# Fitting a helical minibinder to an HI0074 family protein

The surface our binder covers has a stretch of helices rich in nonpolar side chains, a group of charged residues beside it, and a loop that presents a tyrosine. It belongs to a bacterial nucleotidyltransferase substrate binding protein of the HI0074 family.

Here is the target: MLDLRSLKKALEALKIAFEIYDQNLLPDHSPEKIVLRDGVIQRFEFTFELSWKTLKRYLEEYGLEKVDSLNNRDLFRIGFEQGLLDDPEVWFHYLKMRNQSSHVYDDAKATIVFASARNFQQDAQYLIERLEAKIQ

And here is the starting minibinder, 67 residues long: DDDDDDDYEAAREEQRRQFAKRMETVEKAMEFLEENPDDLSEEEAEFIRFSIRYAILRYAAYRASQQ

The predicted pose of the binder on its target:
Amino acid sequence: MLDLRSLKKALEALKIAFEIYDQNLLPDHSPEKIVLRDGVIQRFEFTFELSWKTLKRYLEEYGLEKVDSLNNRDLFRIGFEQGLLDDPEVWFHYLKMRNQSSHVYDDAKATIVFASARNFQQDAQYLIERLEAKIQ
Amino acid sequence: DDDDDDDYEAAREEQRRQFAKRMETVEKAMEFLEENPDDLSEEEAEFIRFSIRYAILRYAAYRASQQ
């Protein structure tokens, strides 16, 4: 049975992380702000991982024959075809950002991942809403 | 072959420098929390502590990959 609670909690934690970051008035180069950015990136990593795993679990449960052999790119294409994702190219971009997030000690890379994580919130929310519609 | 080795070593040295800088940043953030306990909301302080733990875990993973 598909359970969306963990994904919803992860997305809520990511939203809260952005609120904390945005309300902090220290300069972007300050140690505290940089560490907050790292925390936001972790919330993105976790929420993205749960998003694609939840999508995969949905596709397994609702009758697709060969989901276990799918790579993430195929998974996102099928998710789009099933009306669960709005744009597979954006999800390919988030996958790239997730892969780069293991190197966010590089400030330039962290800045790019952080910006993508901000946009990810709306796409993760869309996925949750589509999955809720399908399982009700 | 020789070009691949040079590129690899340059990337590793830059990675080491960036990690060292990030760990200095983490240390300064920890000092901020210890010296300014009332400057932050409880929620903000807890998230900074979480973020510090996350940075330390990535450094530990990095160190393990060097062995």

The binder's first helix lies across target P31, I34 and V35 and reaches the loop bearing Y105. Its second helix runs from target I20 and L36 toward E45 and S102.

Everything we say about structure and binding is inferred from computed models, with nothing measured. We compare each variant with the template, meaning the best design so far.

## 1. Q18->V and F47->S

We begin with Q18->V and F47->S together, and get a much poorer predicted binder. In the template, Q18 on the first helix rests against target Y105 and D106. F47 on the second sits among target A17, I20, L36, G39, V40 and R43.

The variant cannot be placed reliably on the target, so we have no new contacts to read. A small, polar serine would leave that largely nonpolar pocket unfilled, which is a plausible cause, although this pair does not separate the mutations.

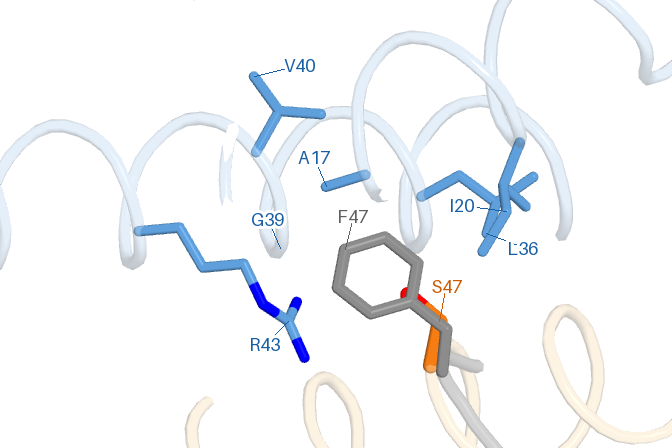
F47->S is shown with the old side chain in gray, the new one in orange, and target A17, I20, L36, G39, V40 and R43 in blue. These views use one predicted model apiece and draw its polar contacts as dashes; only those that persist from model to model count as bonds in the text.

## 2. R22->N

R22->N, in the first helix, makes a far poorer predicted binder. Look at what the arginine does: it forms a salt bridge with target D38, hydrogen bonds to the backbone of V104 and Y105, and leans on I34 and Y105, all despite the target's positive R37 nearby.

With asparagine, no dependable binding mode emerges. It is probably too short to span the target's helix and loop, and it offers no charge to D38.

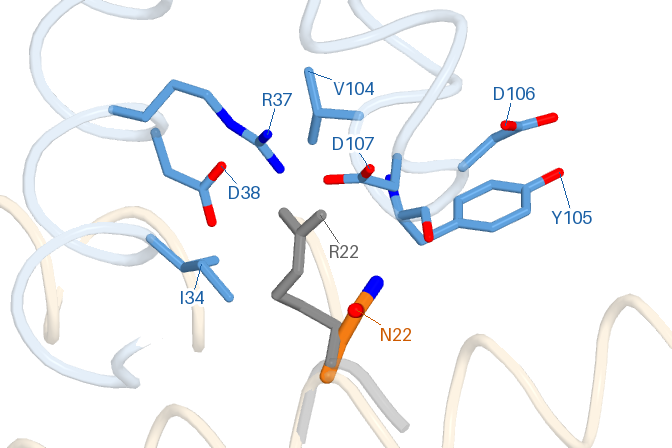
R22->N is shown among target I34, R37, D38 and loop residues V104 to D107.

## 3. Q18->Y

With Q18->Y alone, the design is a poorer predicted binder. The glutamine lies against target Y105 and D106, whereas the tyrosine variant's placement is uncertain. Aromatic rings can stack well, but only with room and a suitable angle. This spot beside the loop may not accommodate such a bulky, rigid group.

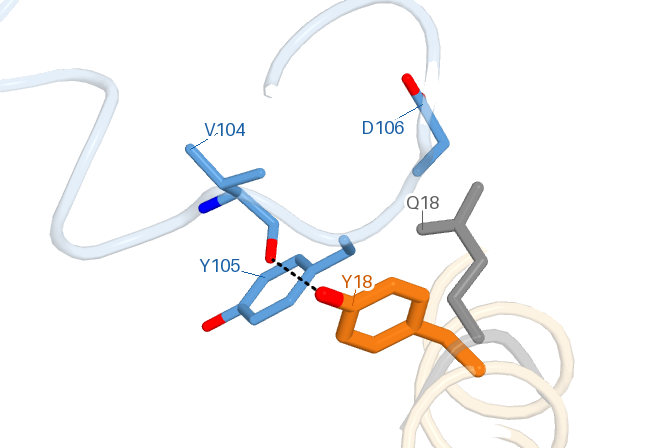
Q18->Y appears beside target V104, Y105 and D106.

## 4. F50->Y and R58->N

Next come F50->Y and R58->N, both in the second helix, and the result is a poorer predicted binder. The template's F50 contacts target Q42 and R43. Its R58 pairs with target E45, rests on S102 and hydrogen bonds to the backbone of S101 and S102.

The new complex is too uncertain to inspect. Asparagine cannot keep the salt bridge, and tyrosine adds a hydroxyl that needs water or a partner, so either mutation could contribute.

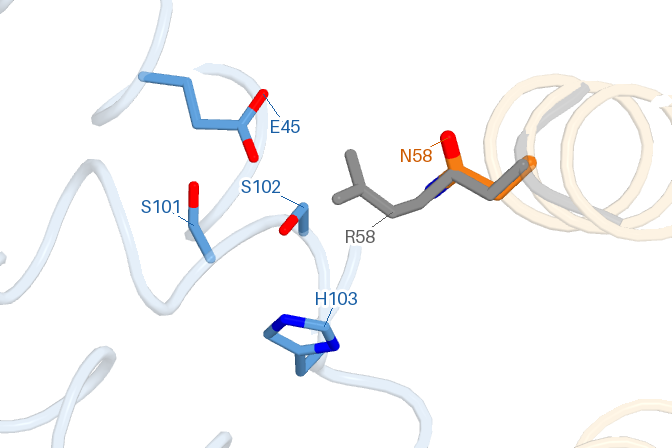
R58->N is drawn with target E45, S101, S102 and H103.

## 5. V26->I

V26->I gives a comparable predicted binder, so we keep the valine. Both side chains only graze target V35 from the first helix, which may be why an extra carbon matters little. Elsewhere, binder R58 gains contact with target Y105, while binder S51 loses its hydrogen bond to the backbone of target V35.

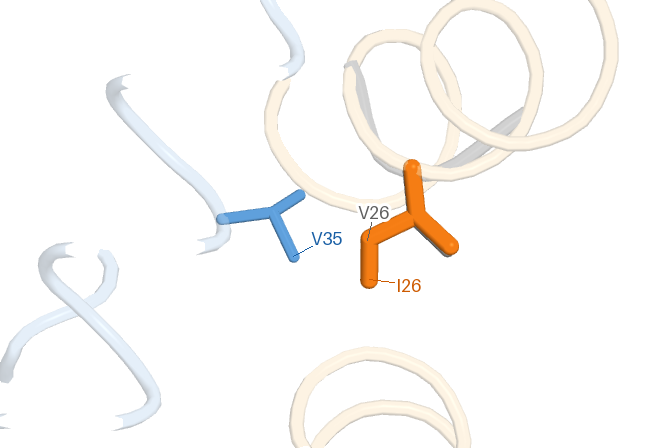
V26->I is shown next to target V35.

## 6. T25->K

The mutation T25->K leaves us with a poorer predicted binder. Threonine, on the first helix, fits against target P31 and I34, and with lysine the model finds no convincing arrangement. A compact side chain presumably suits this nonpolar patch better than a long, charged one.

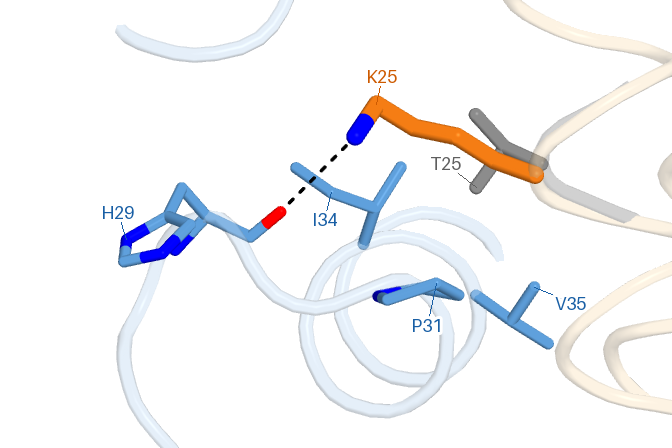
T25->K appears with target H29, P31, I34 and V35.

## 7. Q18->R and F32->I

Combining Q18->R with F32->I produces a much poorer predicted binder. These sites are far apart on the first helix: Q18 meets target Y105 and D106, while the binder's F32 lies against the target's E32.

You might expect arginine to pair with target D106, but there is no trustworthy complex to support that. Added bulk at position 18 or the missing ring at position 32 could be responsible, and we cannot tell which.

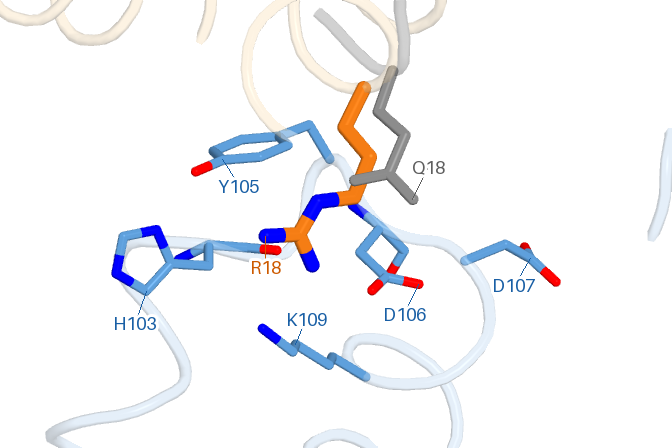
Q18->R is shown with the variant laid onto the earlier design's pose, near target H103, Y105, D106, D107 and K109.

## 8. R22->I

R22->I yields a far poorer predicted binder, with no well-defined position on the target. Isoleucine could in principle offer nonpolar contact to target I34. It cannot replace arginine's salt bridge to D38 or its hydrogen bonds to the target loop. Taken with the asparagine result, this suggests that the site needs both reach and positive charge.

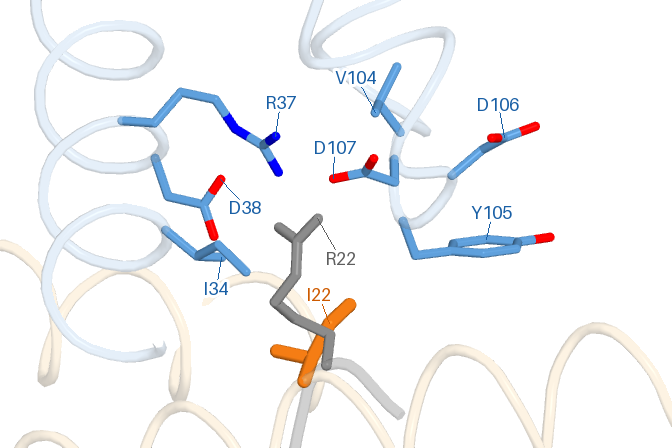
R22->I is drawn with target I34, R37, D38 and V104 to D107.

## 9. F47->L

F47->L gives a better predicted binder and becomes the template. Leucine keeps the contacts with target A17, I20, L36 and G39 but no longer reaches V40 or R43. Meanwhile, binder S51 gains a hydrogen bond to the backbone of target G39, and binder R58 loses its bond to the backbone of target S101.

So a side chain can touch less and still be favored. Perhaps leucine lets the second helix settle differently while keeping the pocket covered.

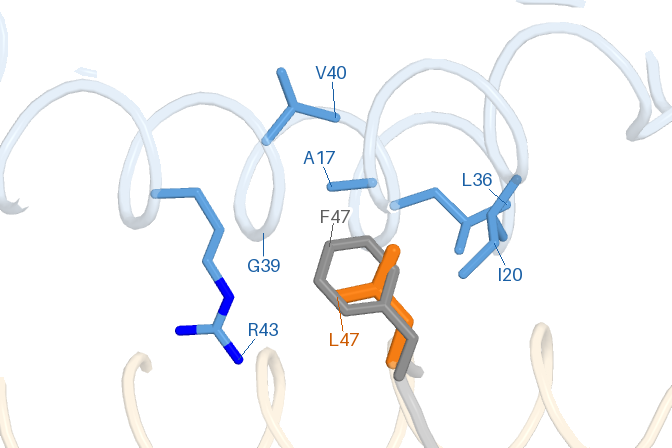
F47->L sits among target A17, I20, L36, G39, V40 and R43.

## 10. I48->K and F50->D

On the L47 template, I48->K plus F50->D is a much poorer predicted binder. Here binder I48 contacts target V35 and L36, and binder F50 covers target Q42 and R43.

The variant has no reliable docking geometry. Both mutations put charges on the second helix's contact face, where shedding water is likely to be costly, even with target R43 as a possible partner for aspartate.

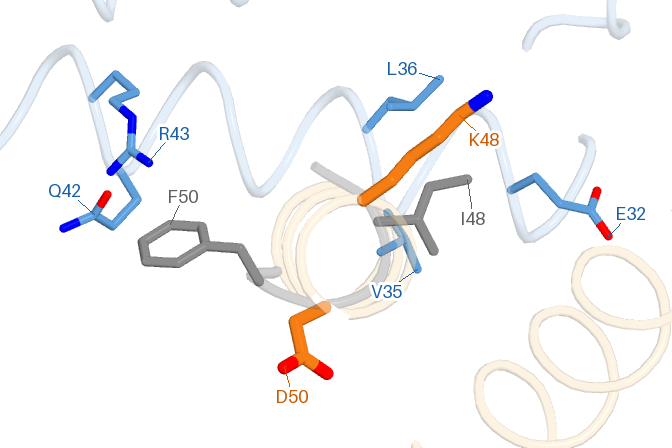
F50->D and I48->K are shown with the variant laid onto the earlier design's pose, beside target E32, V35, L36, Q42 and R43.

## 11. T25->K

Now T25->K is made in the L47 template, giving a far poorer predicted binder. Threonine still rests on target P31 and I34, and the lysine variant again lacks a clear placement. The same direction in both backgrounds supports a mismatch with this nonpolar patch, though the contacts do not explain the larger drop.

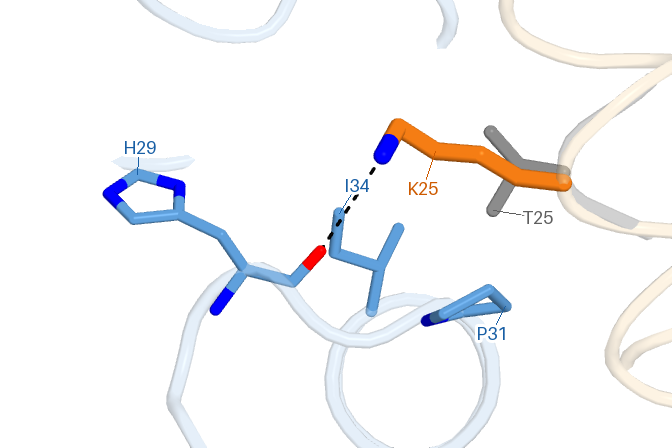
T25->K is drawn beside target H29, P31 and I34.

## 12. Y8->E

After Y8->E, the design is neither a better nor a poorer predicted binder, and the template stands. This position lies early in the first helix, where neither residue makes lasting contact with the target. A big chemical change seems easy to tolerate away from the interface.

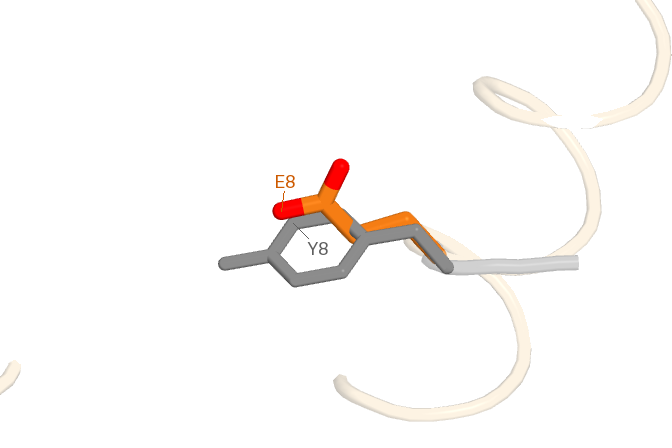
Y8->E is shown with no target residue close enough to be drawn.

## 13. Q18->V

Q18->V by itself is about as good a predicted binder as the template, and is not carried forward. Valine keeps the contact with target Y105 and gives up D106, while binder R58 regains its hydrogen bond to the backbone of target S101.

Think back to our first variant. Tolerance of valine here points toward F47->S as the cause of that loss, with the caution that the templates differ.

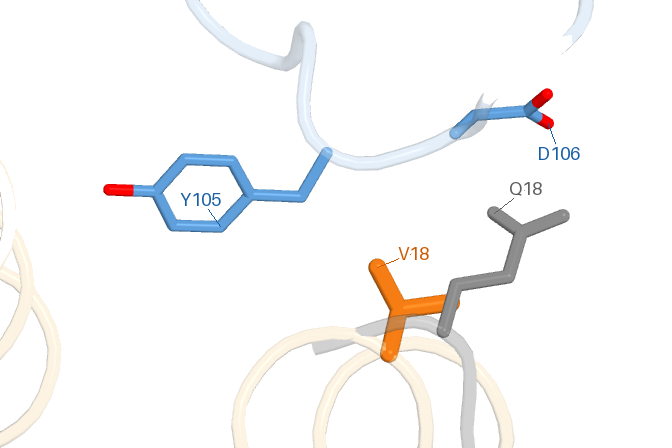
Q18->V appears with target Y105 and D106.

## 14. F19->L and L40->E

Together, F19->L and L40->E make a much poorer predicted binder. F19, on the first helix, lies against target Y105. L40, in the binder's connecting loop, only brushes target N24 and L26. We get no credible view of the new contacts, so losing the aromatic ring, adding charge to the loop, or both could be at fault.

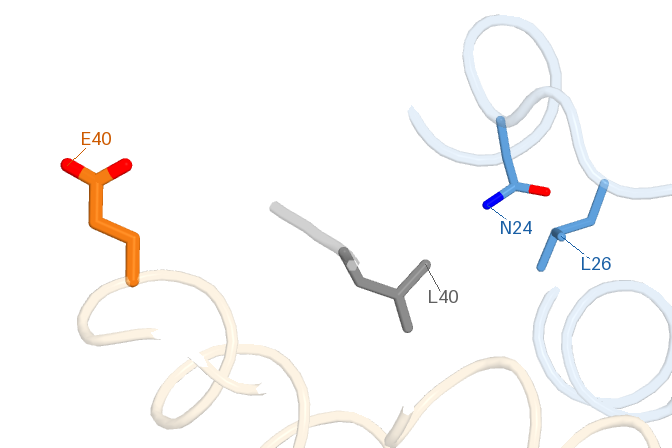
L40->E is shown with the variant laid onto the earlier design's pose, near target N24 and L26.

## 15. L40->T

The single mutation L40->T gives a far poorer predicted binder, whose position on the target is unresolved. Leucine's marginal contact with target N24 and L26 does not explain so large an effect. One possibility is that it helps the binder's loop hold the helices in place, a job that threonine or glutamate might do poorly.

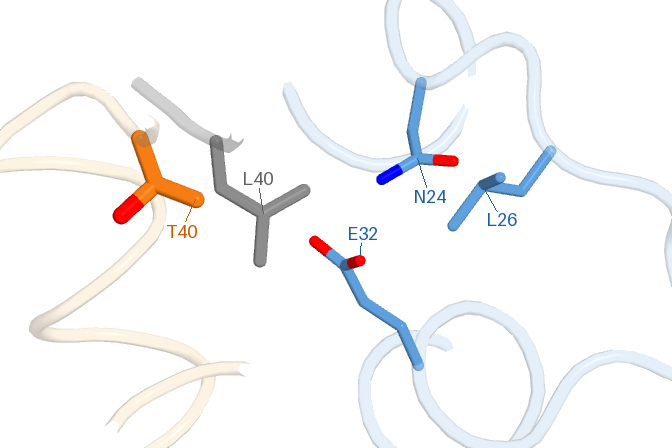
L40->T is drawn next to target N24 and L26.

## 16. F19->W

With F19->W we have a better predicted binder, and we carry it forward alongside L47. Tryptophan lies against target Y105 as phenylalanine does, while binder R22 loses contact with target I34. Since no new partner appears, our best guess is that the broader ring covers the tyrosine more effectively.

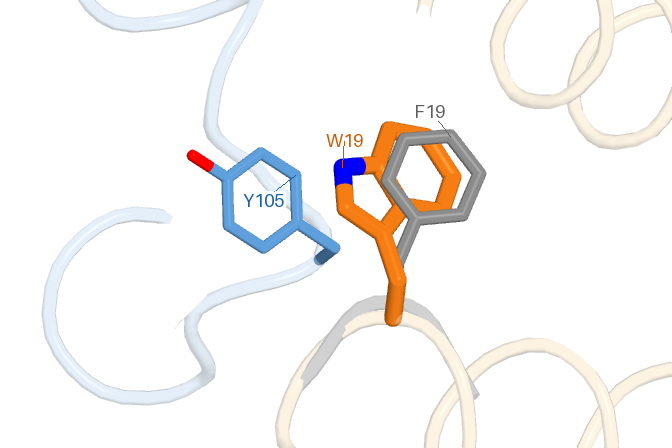
F19->W is shown beside target Y105.

## 17. Q15->N

Q15->N results in a similar predicted binder, and the template keeps Q15. From the first helix, glutamine both touches and hydrogen bonds to target Y105. The shorter asparagine gives up those interactions and merely skims target V104. That hydrogen bond apparently contributes little, perhaps because other binder residues already surround the tyrosine.

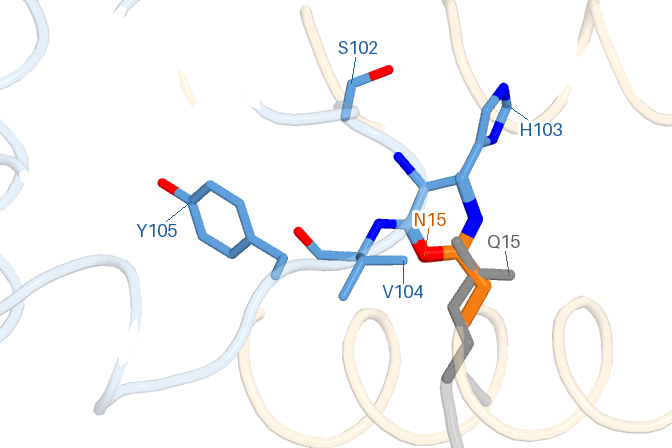
Q15->N appears with target S102, H103, V104 and Y105.

## 18. L47->F and A55->L

L47->F and A55->L, both in the second helix, give a much better predicted binder, which becomes the template. Phenylalanine keeps leucine's partners and again reaches target V40 and R43. Where A55 has no consistent contact, L55 meets target D38 and V104, bridging helix and loop.

Binder R22 also gains contact with target I34, a hydrogen bond to the Y105 backbone and a salt bridge with D107. In exchange, binder I48 leaves target V35, and binder S51 loses its bond to the backbone of target G39.

Because leucine outperforms phenylalanine at position 47 in variant 9, it is tempting to credit L55. But A55->L is not tested alone, so the gain belongs to the pair.

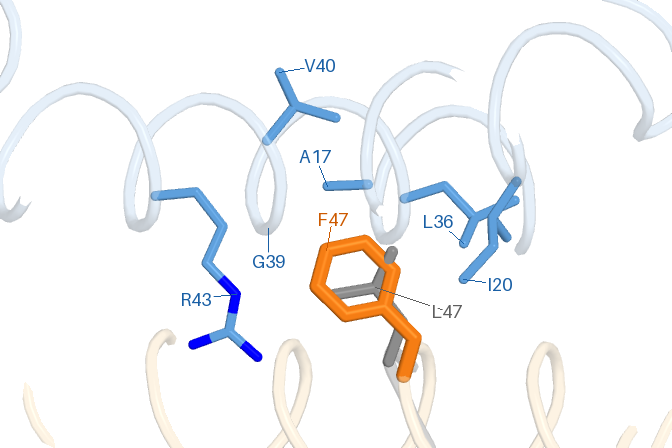
L47->F is drawn among target A17, I20, L36, G39, V40 and R43.

## 19. R22->E

R22->E turns this template into a far poorer predicted binder. The arginine here pairs with target D38 and D107 and hydrogen bonds to the backbone of V104 and Y105. Glutamate leaves the complex poorly defined. It would face acidic residues and could not donate those hydrogen bonds, which likely outweighs any attraction to target R37.

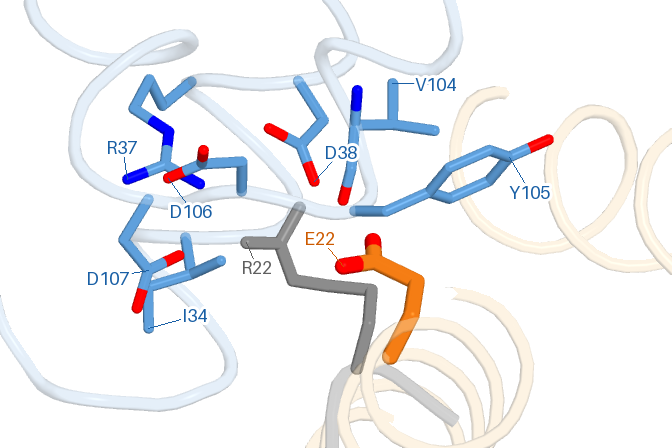
R22->E is shown with target I34, R37, D38 and V104 to D107.

## What this target wants from a binder

The best design is variant 18, a much better predicted binder than the start. With position 47 back to phenylalanine, it differs only by F19->W and A55->L.

Here is its sequence: DDDDDDDYEAAREEQRRQWAKRMETVEKAMEFLEENPDDLSEEEAEFIRFSIRYLILRYAAYRASQQ

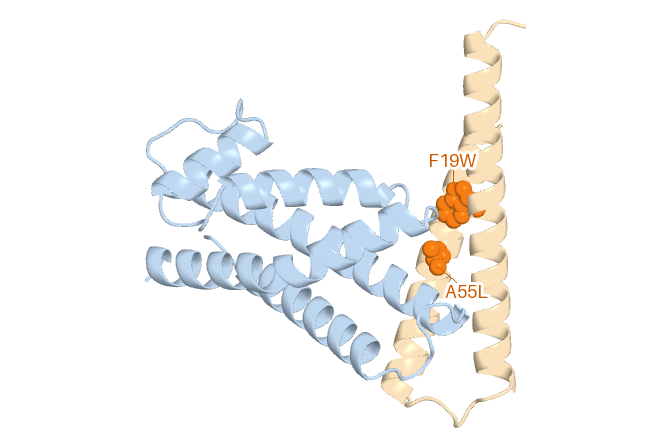
The whole final complex is shown with the target in pale blue, the binder in pale orange, and side chains that differ from the start as orange spheres.

On the binder's first helix, the predictions favor arginine at 22, linking target D38 and D107 with the loop backbone. They also favor a broad aromatic ring at 19 against target Y105, and the compact threonine at 25 against P31 and I34.

On the second helix, they favor a sizeable nonpolar residue at 47, in the pocket around target I20 and L36. The best combination seen is F47 with L55, which reaches target D38 and V104. That design also retains I48 and F50 for packing and R58 opposite target E45, although these are only tested in pairs.

Binder positions 8, 15 and 26 tolerate the mutations tried, and 18 accepts valine. The predictions argue against tyrosine at 18, lysine at 25, and replacing R22 or the loop's L40. Less directly, they also discourage putting small polar or charged residues in place of the nonpolar side chains that the second helix presents to the target.